# Tuning a nanobody against phytoene dehydrogenase

The target is phytoene dehydrogenase from Eubacteriales, possibly just one domain of it: MTTDNGPCVIVTFHTTAEAMATEKICRKNEIEGRLISVPRNLSADCGIAWKGPKKTRKRLEEALETNRIEFDGVYEMVF

The starting binder is a 124-residue nanobody: QVQLVESGGGLVQAGGSLRLSCAASGRTDSTRGMGWFRQAPGKEREFVAAINLLRDTTYYADSVKGRFTISRDNAKNTVYLQMNSLKPEDTAVYYCAAKFSSLNLDIPRRYKYWGQGTQVTVSS

The two are predicted to dock like this:
Amino acid sequence: MTTDNGPCVIVTFHTTAEAMATEKICRKNEIEGRLISVPRNLSADCGIAWKGPKKTRKRLEEALETNRIEFDGVYEMVF
Amino acid sequence: QVQLVESGGGLVQAGGSLRLSCAASGRTDSTRGMGWFRQAPGKEREFVAAINLLRDTTYYADSVKGRFTISRDNAKNTVYLQMNSLKPEDTAVYYCAAKFSSLNLDIPRRYKYWGQGTQVTVSS
Repeated sequence: MTTDNGPCVIVTFHTTAEAMATEKICRKNEIEGRLISVPRNLSADCGIAWKGPKKTRKRLEEALETNRIEFDGVYEMVF
Repeated sequence: QVQLVESGGGLVQAGGSLRLSCAASGRTDSTRGMGWFRQAPGKEREFVAAINLLRDTTYYADSVKGRFTISRDNAKNTVYLQMNSLKPEDTAVYYCAAKFSSLNLDIPRRYKYWGQGTQVTVSS
């Protein structure tokens, strides 16, 4: 797996459905990122997380809220 | 990690008022929902009030509407619950909670961080 080690935002989810919905709305709204396995230093109910550039965090959070997609956590890190 | 510490609980006569405070520390810049829940002995934890930190909107359980007010200070690290016209049925341990998402603010299982609770006792 190729990992970008620059600053990023990671979103964790309660369910796979939340993760899939996030990917769908991000692609529709051209929000950069992809689904990944949850990083080992994070705890989440779902083993799939969203990873995108740190600069997209605000757009991402607003898109999730507007589309009523619940999530578990949001983390900024180098990953 | 977000740590939450409640204060302001106590004993008060029916009809009185109390103001609860919830001081948040740690990674507070990522939280988008904060709320108050309460649990009376032998009962499940129930929703009291919450604030959507993304839109600054507030939500209340029907049993407290018009009597309780949730607010936050401009520093964004403290949330308050002003409780007026208190009734004996408001007697409970009050918990502050925080979550990353601004959705489903009335569902306790969706909250990631919880305080230790503060006792509120309303005498007849």

The site on the target is largely acidic. It combines a helical face (Arg57, Glu61, Leu64, Glu65), the loop from Arg68 to Phe71, and the strand from Asp72 to Tyr75, with His14 and Ser43 on other loops. All three of the nanobody's binding loops reach it, with CDR3 making most of the contacts. Residues are numbered sequentially along each chain, without an antibody numbering scheme.

Every structure and binding effect here is computed, and however reasonable it looks, none has been measured. Each candidate is built from the current lead and compared with it.

## 1. Arg27→Asn

The binder's Arg27, in CDR1, only grazes target Val74 and Tyr75. With Asn in its place, the score is essentially unchanged, and the starting design remains the current lead. Asn27 makes no steady contact, so the arginine's light touch probably contributes little.

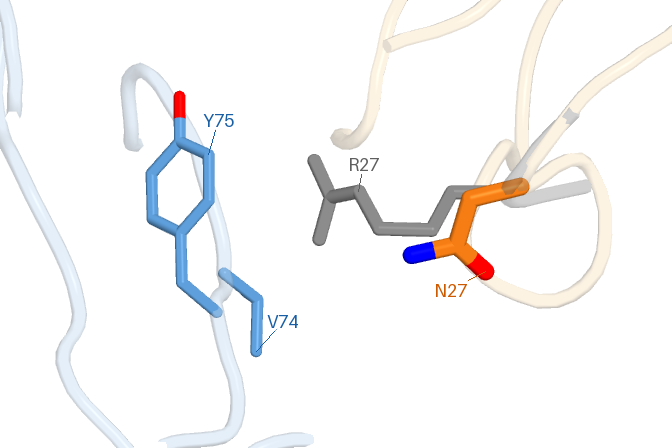
Arg27→Asn near target Val74 and Tyr75, with the old side chain in gray, the new one in orange and target residues in blue. In every panel, a dashed line is a polar contact in that particular model; the text counts only contacts that most of the models share.

## 2. Asp29→Ser and Leu54→Phe

Asp29 in CDR1 has no steady partner, while Leu54 in CDR2 brushes target Glu65. This candidate is about level with the current lead and is not kept. Ser29 also lacks a partner. Phe54 packs against target Glu62 and Glu65, but the binder's Arg110 stops packing on Glu70, so gain and loss may cancel.

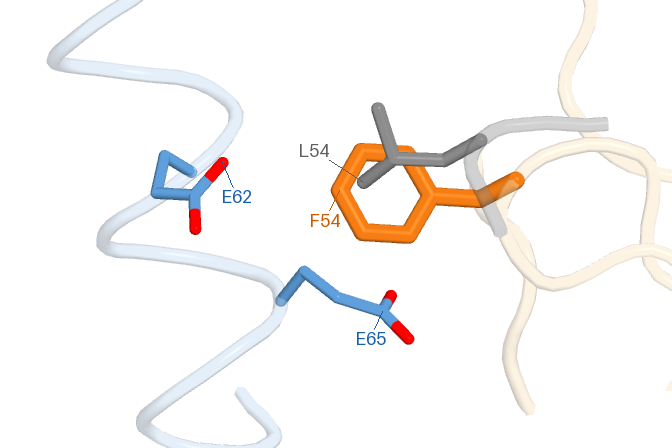
Leu54→Phe beside target Glu62 and Glu65.

## 3. Lys99→Ser and Phe100→Tyr

In CDR3, Lys99 forms a salt bridge with target Glu70, and Phe100 lies against target Gly73 and Tyr75. The pair of mutations is far inferior by the score and is dropped. No reliable binding arrangement emerges. Serine cannot supply the lost positive charge, and tyrosine's hydroxyl may be hard to accommodate; either could be responsible.

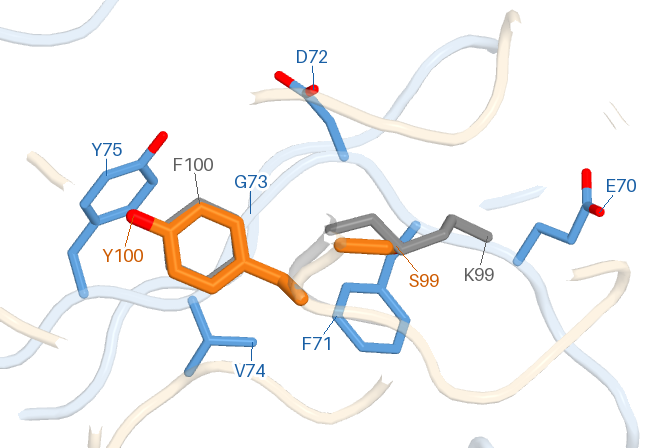
Lys99→Ser and Phe100→Tyr along target residues Glu70 to Tyr75.

## 4. Met34→Val and Arg110→Ile

Met34 in CDR1 has no steady target contact. Arg110 in CDR3 packs on target His14 and Glu70, hydrogen-bonds to His14 and forms a salt bridge with Glu18.

By the score this candidate is far superior, and it becomes the current lead. Ile110 keeps both packing contacts while giving up the polar ones, and the binder's Phe100 now also packs on target Asp72. A compact hydrophobic side chain may fit here at less cost than a flexible, strongly hydrated arginine. Val34 remains out of contact but could influence the loops from within the fold, so the credit cannot be divided.

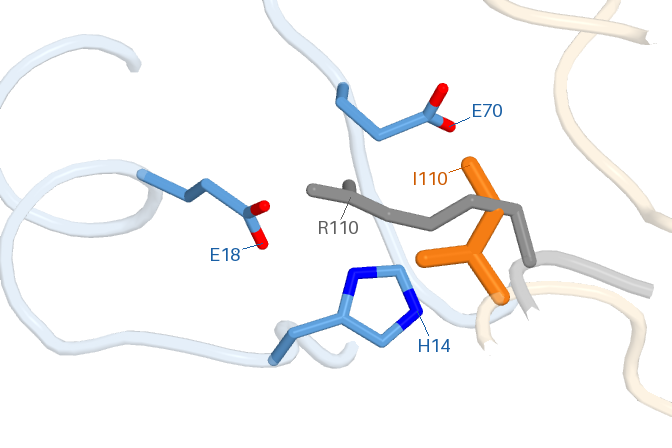
Arg110→Ile among target His14, Glu18 and Glu70.

## 5. Leu54→Phe and Ser101→Met

Leu54 lightly touches target Glu65. Ser101, in CDR3, hydrogen-bonds to target Glu70 and packs on Phe71. The result is far inferior by the score, and the current lead stands. The model cannot place this binder with confidence. Since Phe54 was tolerated in candidate 2, suspicion falls on Met101, which is longer than serine and has no hydroxyl.

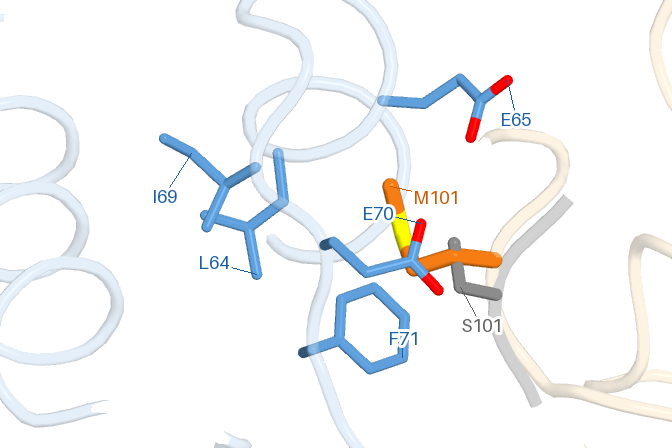
Ser101→Met with target Leu64, Glu65, Ile69, Glu70 and Phe71.

## 6. Lys99→Arg and Ser101→Gly

Both original residues engage target Glu70, Lys99 by a salt bridge and Ser101 by a hydrogen bond. The score rates this candidate far inferior, so it is set aside. Its binding mode is uncertain. Preserving the charge at 99 is not enough in this pair: arginine may fit poorly, or glycine may cost a hydrogen bond and loosen the loop.

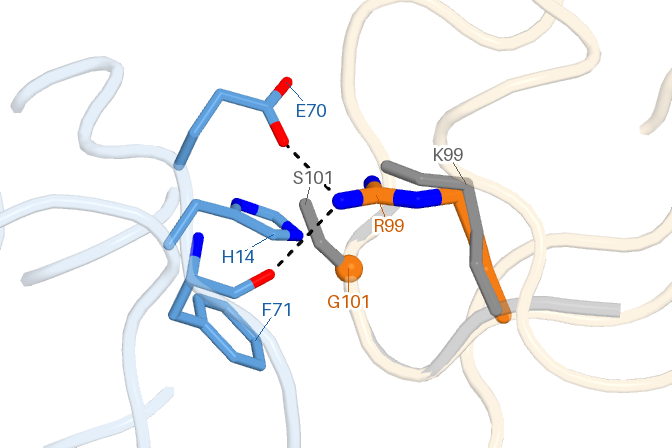
Lys99→Arg and Ser101→Gly near target His14, Glu70 and Phe71.

## 7. Phe100→Gln and Ser101→Phe

In the current lead, Phe100 covers the target strand from Asp72 to Tyr75, while Ser101 contacts Glu70 and Phe71. These mutations prove far inferior by the score and are discarded. No dependable complex is predicted. Removing a ring from the strand and forcing one into serine's small space could each disturb the fit.

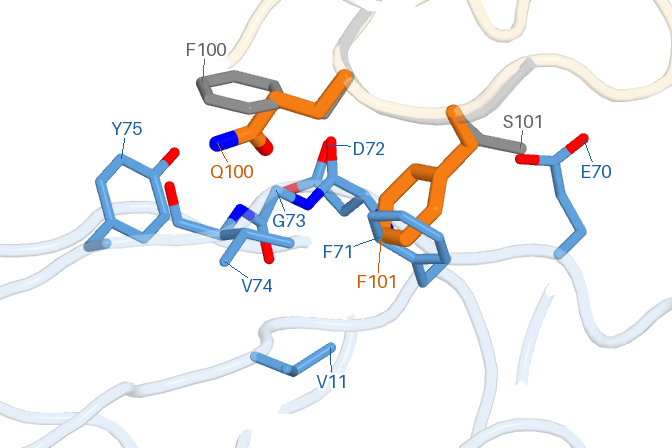
Phe100→Gln and Ser101→Phe laid onto the earlier design's pose, with target Val11 and Glu70 to Tyr75.

## 8. Arg32→His and Ser102→His

Arg32 in CDR1 forms a salt bridge with target Glu61, though it also sits near the like charge of Arg57. Ser102 in CDR3 hydrogen-bonds to target Glu65. The candidate is inferior by the score and is not adopted. His32 scarcely reaches Glu61, and His102 merely packs on Glu65. Losing two polar interactions with the helix probably outweighs any relief from repulsion.

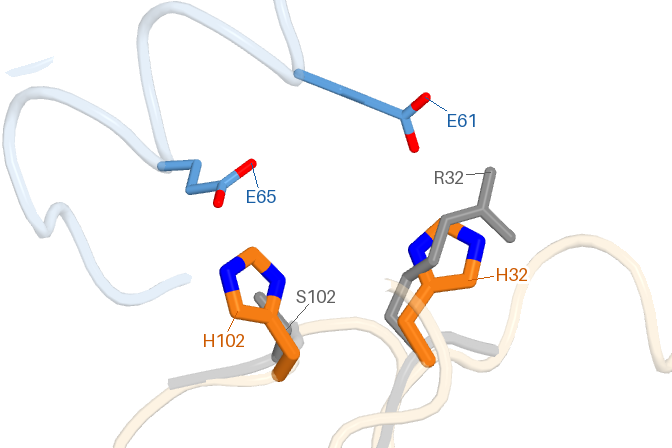
Arg32→His and Ser102→His facing target Glu61 and Glu65.

## 9. Phe100→Met and Leu103→Glu

Phe100 rests on the target strand, and Leu103, also in CDR3, packs against target Arg68, Ile69 and Glu70. Far inferior by the score, this candidate leaves the current lead in place. It has no trustworthy docked structure. Glu103 would bring negative charge close to Glu70, and flexible methionine may be a poor substitute for a flat ring.

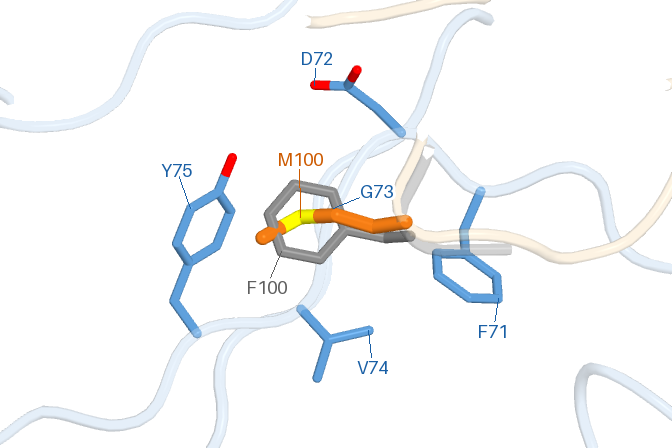
Phe100→Met over target residues Phe71 to Tyr75.

## 10. Leu54→Met and Arg55→Ile

In CDR2, Leu54 skims target Glu65, and Arg55 forms a salt bridge with it. The score finds the new version inferior, and it is not retained. Met54 touches Glu65 as lightly as leucine did, whereas Ile55 has no steady contact. The missing salt bridge is the likelier cause.

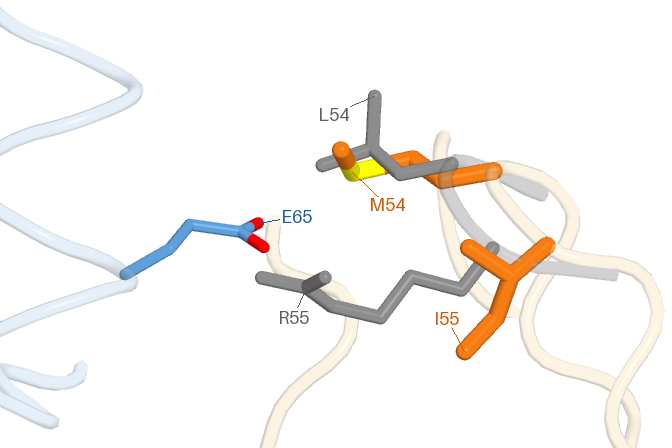
Leu54→Met and Arg55→Ile near target Glu65.

## 11. Ser101→Asn and Asn104→Val

Ser101 and Asn104, both in CDR3, each hydrogen-bond to target Glu70. This combination comes out far inferior by the score and is rejected. The binder's placement becomes unreliable. Valine's side chain cannot form hydrogen bonds, and asparagine, although polar, may be too large for position 101.

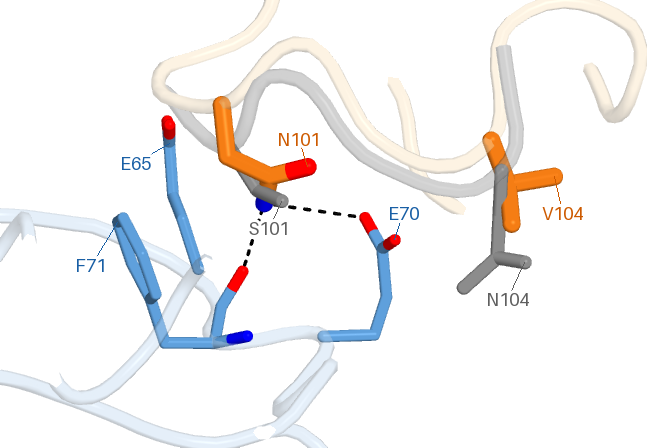
Ser101→Asn and Asn104→Val with target Glu65, Glu70 and Phe71.

## 12. Ser30→Thr and Phe100→Leu

Ser30 in CDR1 hydrogen-bonds to target Arg57, and Phe100 spans Asp72 to Tyr75. By the score the candidate is far inferior, so neither mutation carries forward. Thr30 loses the hydrogen bond and just grazes Val74, while Leu100 packs on Gly73 alone. Leucine may cover the strand less well than a ring, though the loss at position 30 could also matter.

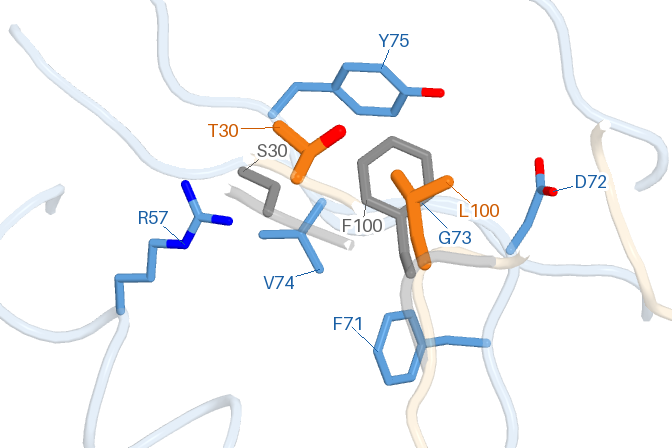
Ser30→Thr and Phe100→Leu with target Arg57 and Phe71 to Tyr75.

## 13. Arg32→Asp and Lys112→Ala

Arg32 pairs with target Glu61, close to Arg57. Lys112 in CDR3 packs on target Asp72, forms a salt bridge with it and hydrogen-bonds to the backbone of Ser43. The outcome is far inferior by the score, and the current lead is unchanged. No convincing complex forms in the model. Asp32 might suit Arg57 but would probably repel Glu61, and the two mutations together remove two salt bridges.

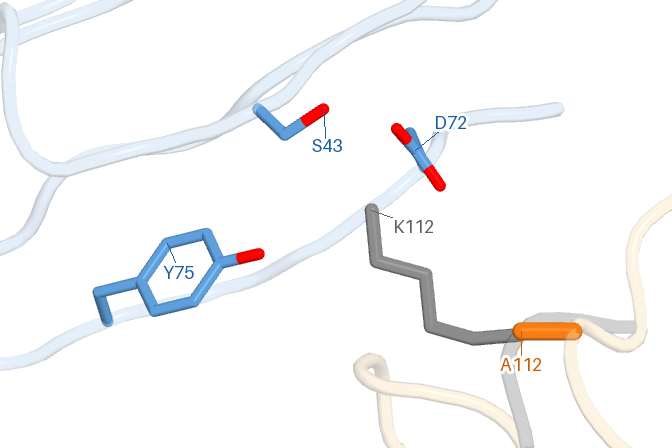
Lys112→Ala near target Ser43, Asp72 and Tyr75.

## 14. Ser30→Asp, Leu54→Asp, Phe100→Val and Ser101→Asn

Ser30 bonds to target Arg57, Leu54 brushes Glu65, Phe100 covers the strand, and Ser101 contacts Glu70 and Phe71. This set is far inferior by the score and goes no further. With four changes and no credible binding geometry, the cause is unresolved. Added negative charge on an acidic site and disruption of CDR3 are both plausible.

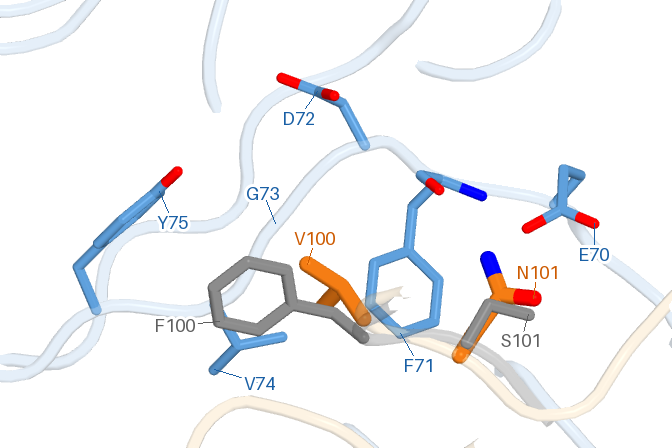
Phe100→Val and Ser101→Asn laid onto the earlier design's pose, along target Glu70 to Tyr75.

## 15. Phe100→Leu and Ser101→Asn

These neighbors hold a continuous stretch of the target, from Glu70 to Tyr75. The score places the candidate far below the current lead, and it is dropped. Its position on the target is poorly defined. Each mutation has appeared in another far inferior candidate, which casts doubt on both without isolating either.

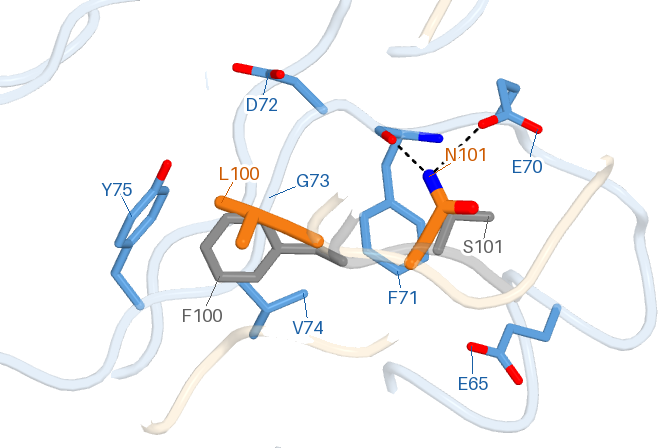
Phe100→Leu and Ser101→Asn with target Glu65 and Glu70 to Tyr75.

## 16. Asn104→Ile

Asn104 hydrogen-bonds to target Glu70. This single mutation is far inferior by the score and is not kept. Ile104 packs on Glu70 and makes a backbone hydrogen bond to it, but has no polar side chain to offer. The likely lesson, consistent with Val104 in candidate 11, is that a branched hydrocarbon cannot replace the amide beside this carboxylate.

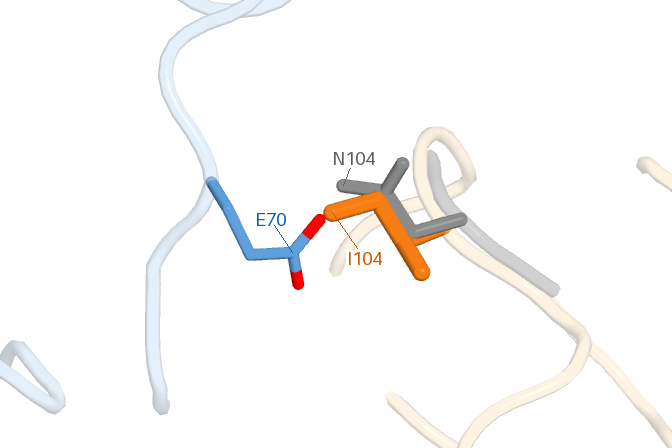
Asn104→Ile beside target Glu70.

## 17. Phe100→His

Phe100 packs along target Asp72, Gly73, Val74 and Tyr75. Histidine here is superior by the score, making this the current lead. His100 no longer packs on Asp72, but keeps the other three contacts and adds a hydrogen bond to the backbone of Val74. It seems to combine a flat ring with a well-placed polar atom. The earlier Tyr and Gln variants offer polar groups too, but with different shapes and alongside other mutations.

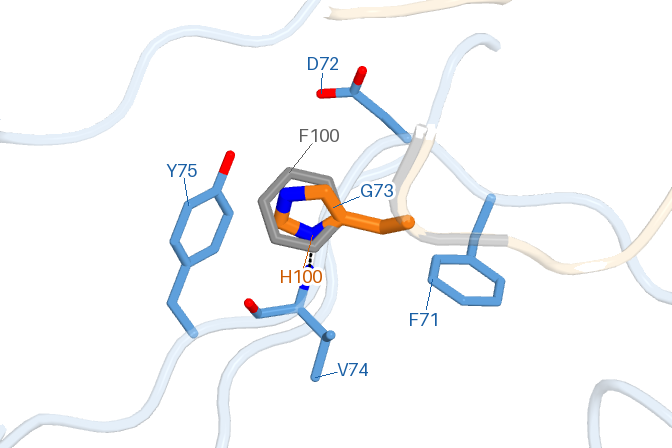
Phe100→His over target residues Phe71 to Tyr75.

## 18. Arg27→Asn, Ser30→Pro, Thr31→Ile and Leu53→Trp

Ser30 hydrogen-bonds to target Arg57. Arg27 and Thr31 in CDR1, and Leu53 in CDR2, have no steady target contacts in the current lead.

The candidate is superior by the score, and all four mutations are kept. Pro30 only grazes Arg57 and Val74, and the other three still lack steady partners. However, the binder's unmutated Asp29 gains a salt bridge with target Arg57, while His100 stops packing on Val74 and Tyr75. Proline may reshape CDR1 to present Asp29, but no single mutation can be credited.

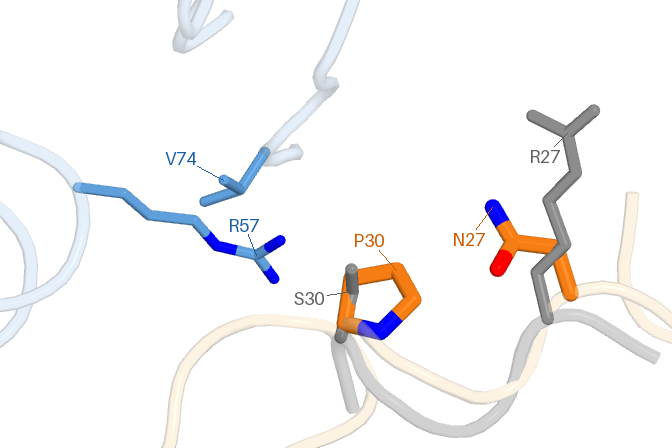
Ser30→Pro and Arg27→Asn near target Arg57 and Val74.

## The resulting design

The best design overall is candidate 18: QVQLVESGGGLVQAGGSLRLSCAASGNTDPIRGVGWFRQAPGKEREFVAAINWLRDTTYYADSVKGRFTISRDNAKNTVYLQMNSLKPEDTAVYYCAAKHSSLNLDIPRIYKYWGQGTQVTVSS

It carries Met34→Val and Arg110→Ile from candidate 4, Phe100→His from candidate 17, and Arg27→Asn, Ser30→Pro, Thr31→Ile and Leu53→Trp. It is far superior to the starting design by the score, and its interface is predicted with confidence.

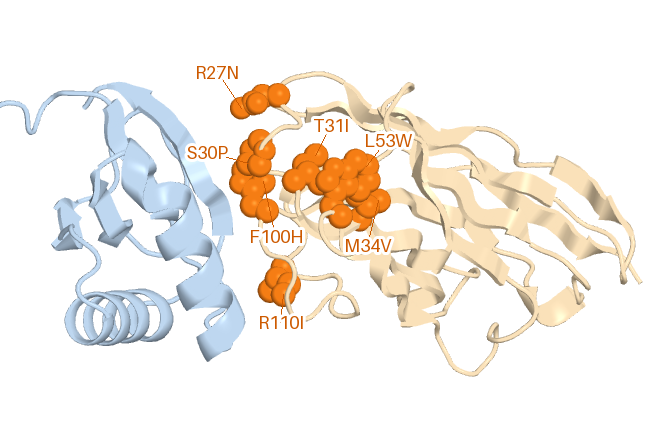
The whole final complex, with the target in pale blue, the binder in pale orange and side chains that differ from the start as orange spheres.

## What this target wants

The predictions favor a CDR3 that surrounds target Glu70 with polar partners: a positive Lys99, a small hydroxyl-bearing Ser101 and the amide of Asn104. Hydrophobic Leu103 packs along the target's Glu65 and Arg68 to Glu70, and Ile110 against His14 and Glu70. At binder position 100, the preferred side chain is histidine, a flat ring that lies on target Gly73 and hydrogen-bonds to the Val74 backbone.

Around this core, the models favor complementary charges. Binder Arg32 pairs with target Glu61, Arg55 with Glu65, Lys112 with Asp72, and Asp29 with Arg57. Binder Ser102 adds a hydrogen bond to Glu65, and Lys112 one to Tyr75. Positions 27 and 54 appear more tolerant.

The predictions argue against hydrophobic replacements for Asn104, replacing Ser101, putting a non-aromatic side chain at 100, removing these salt bridges, or adding acids opposite the target's glutamates. Only the first warning rests on an isolated mutation; the others are inferred from combinations.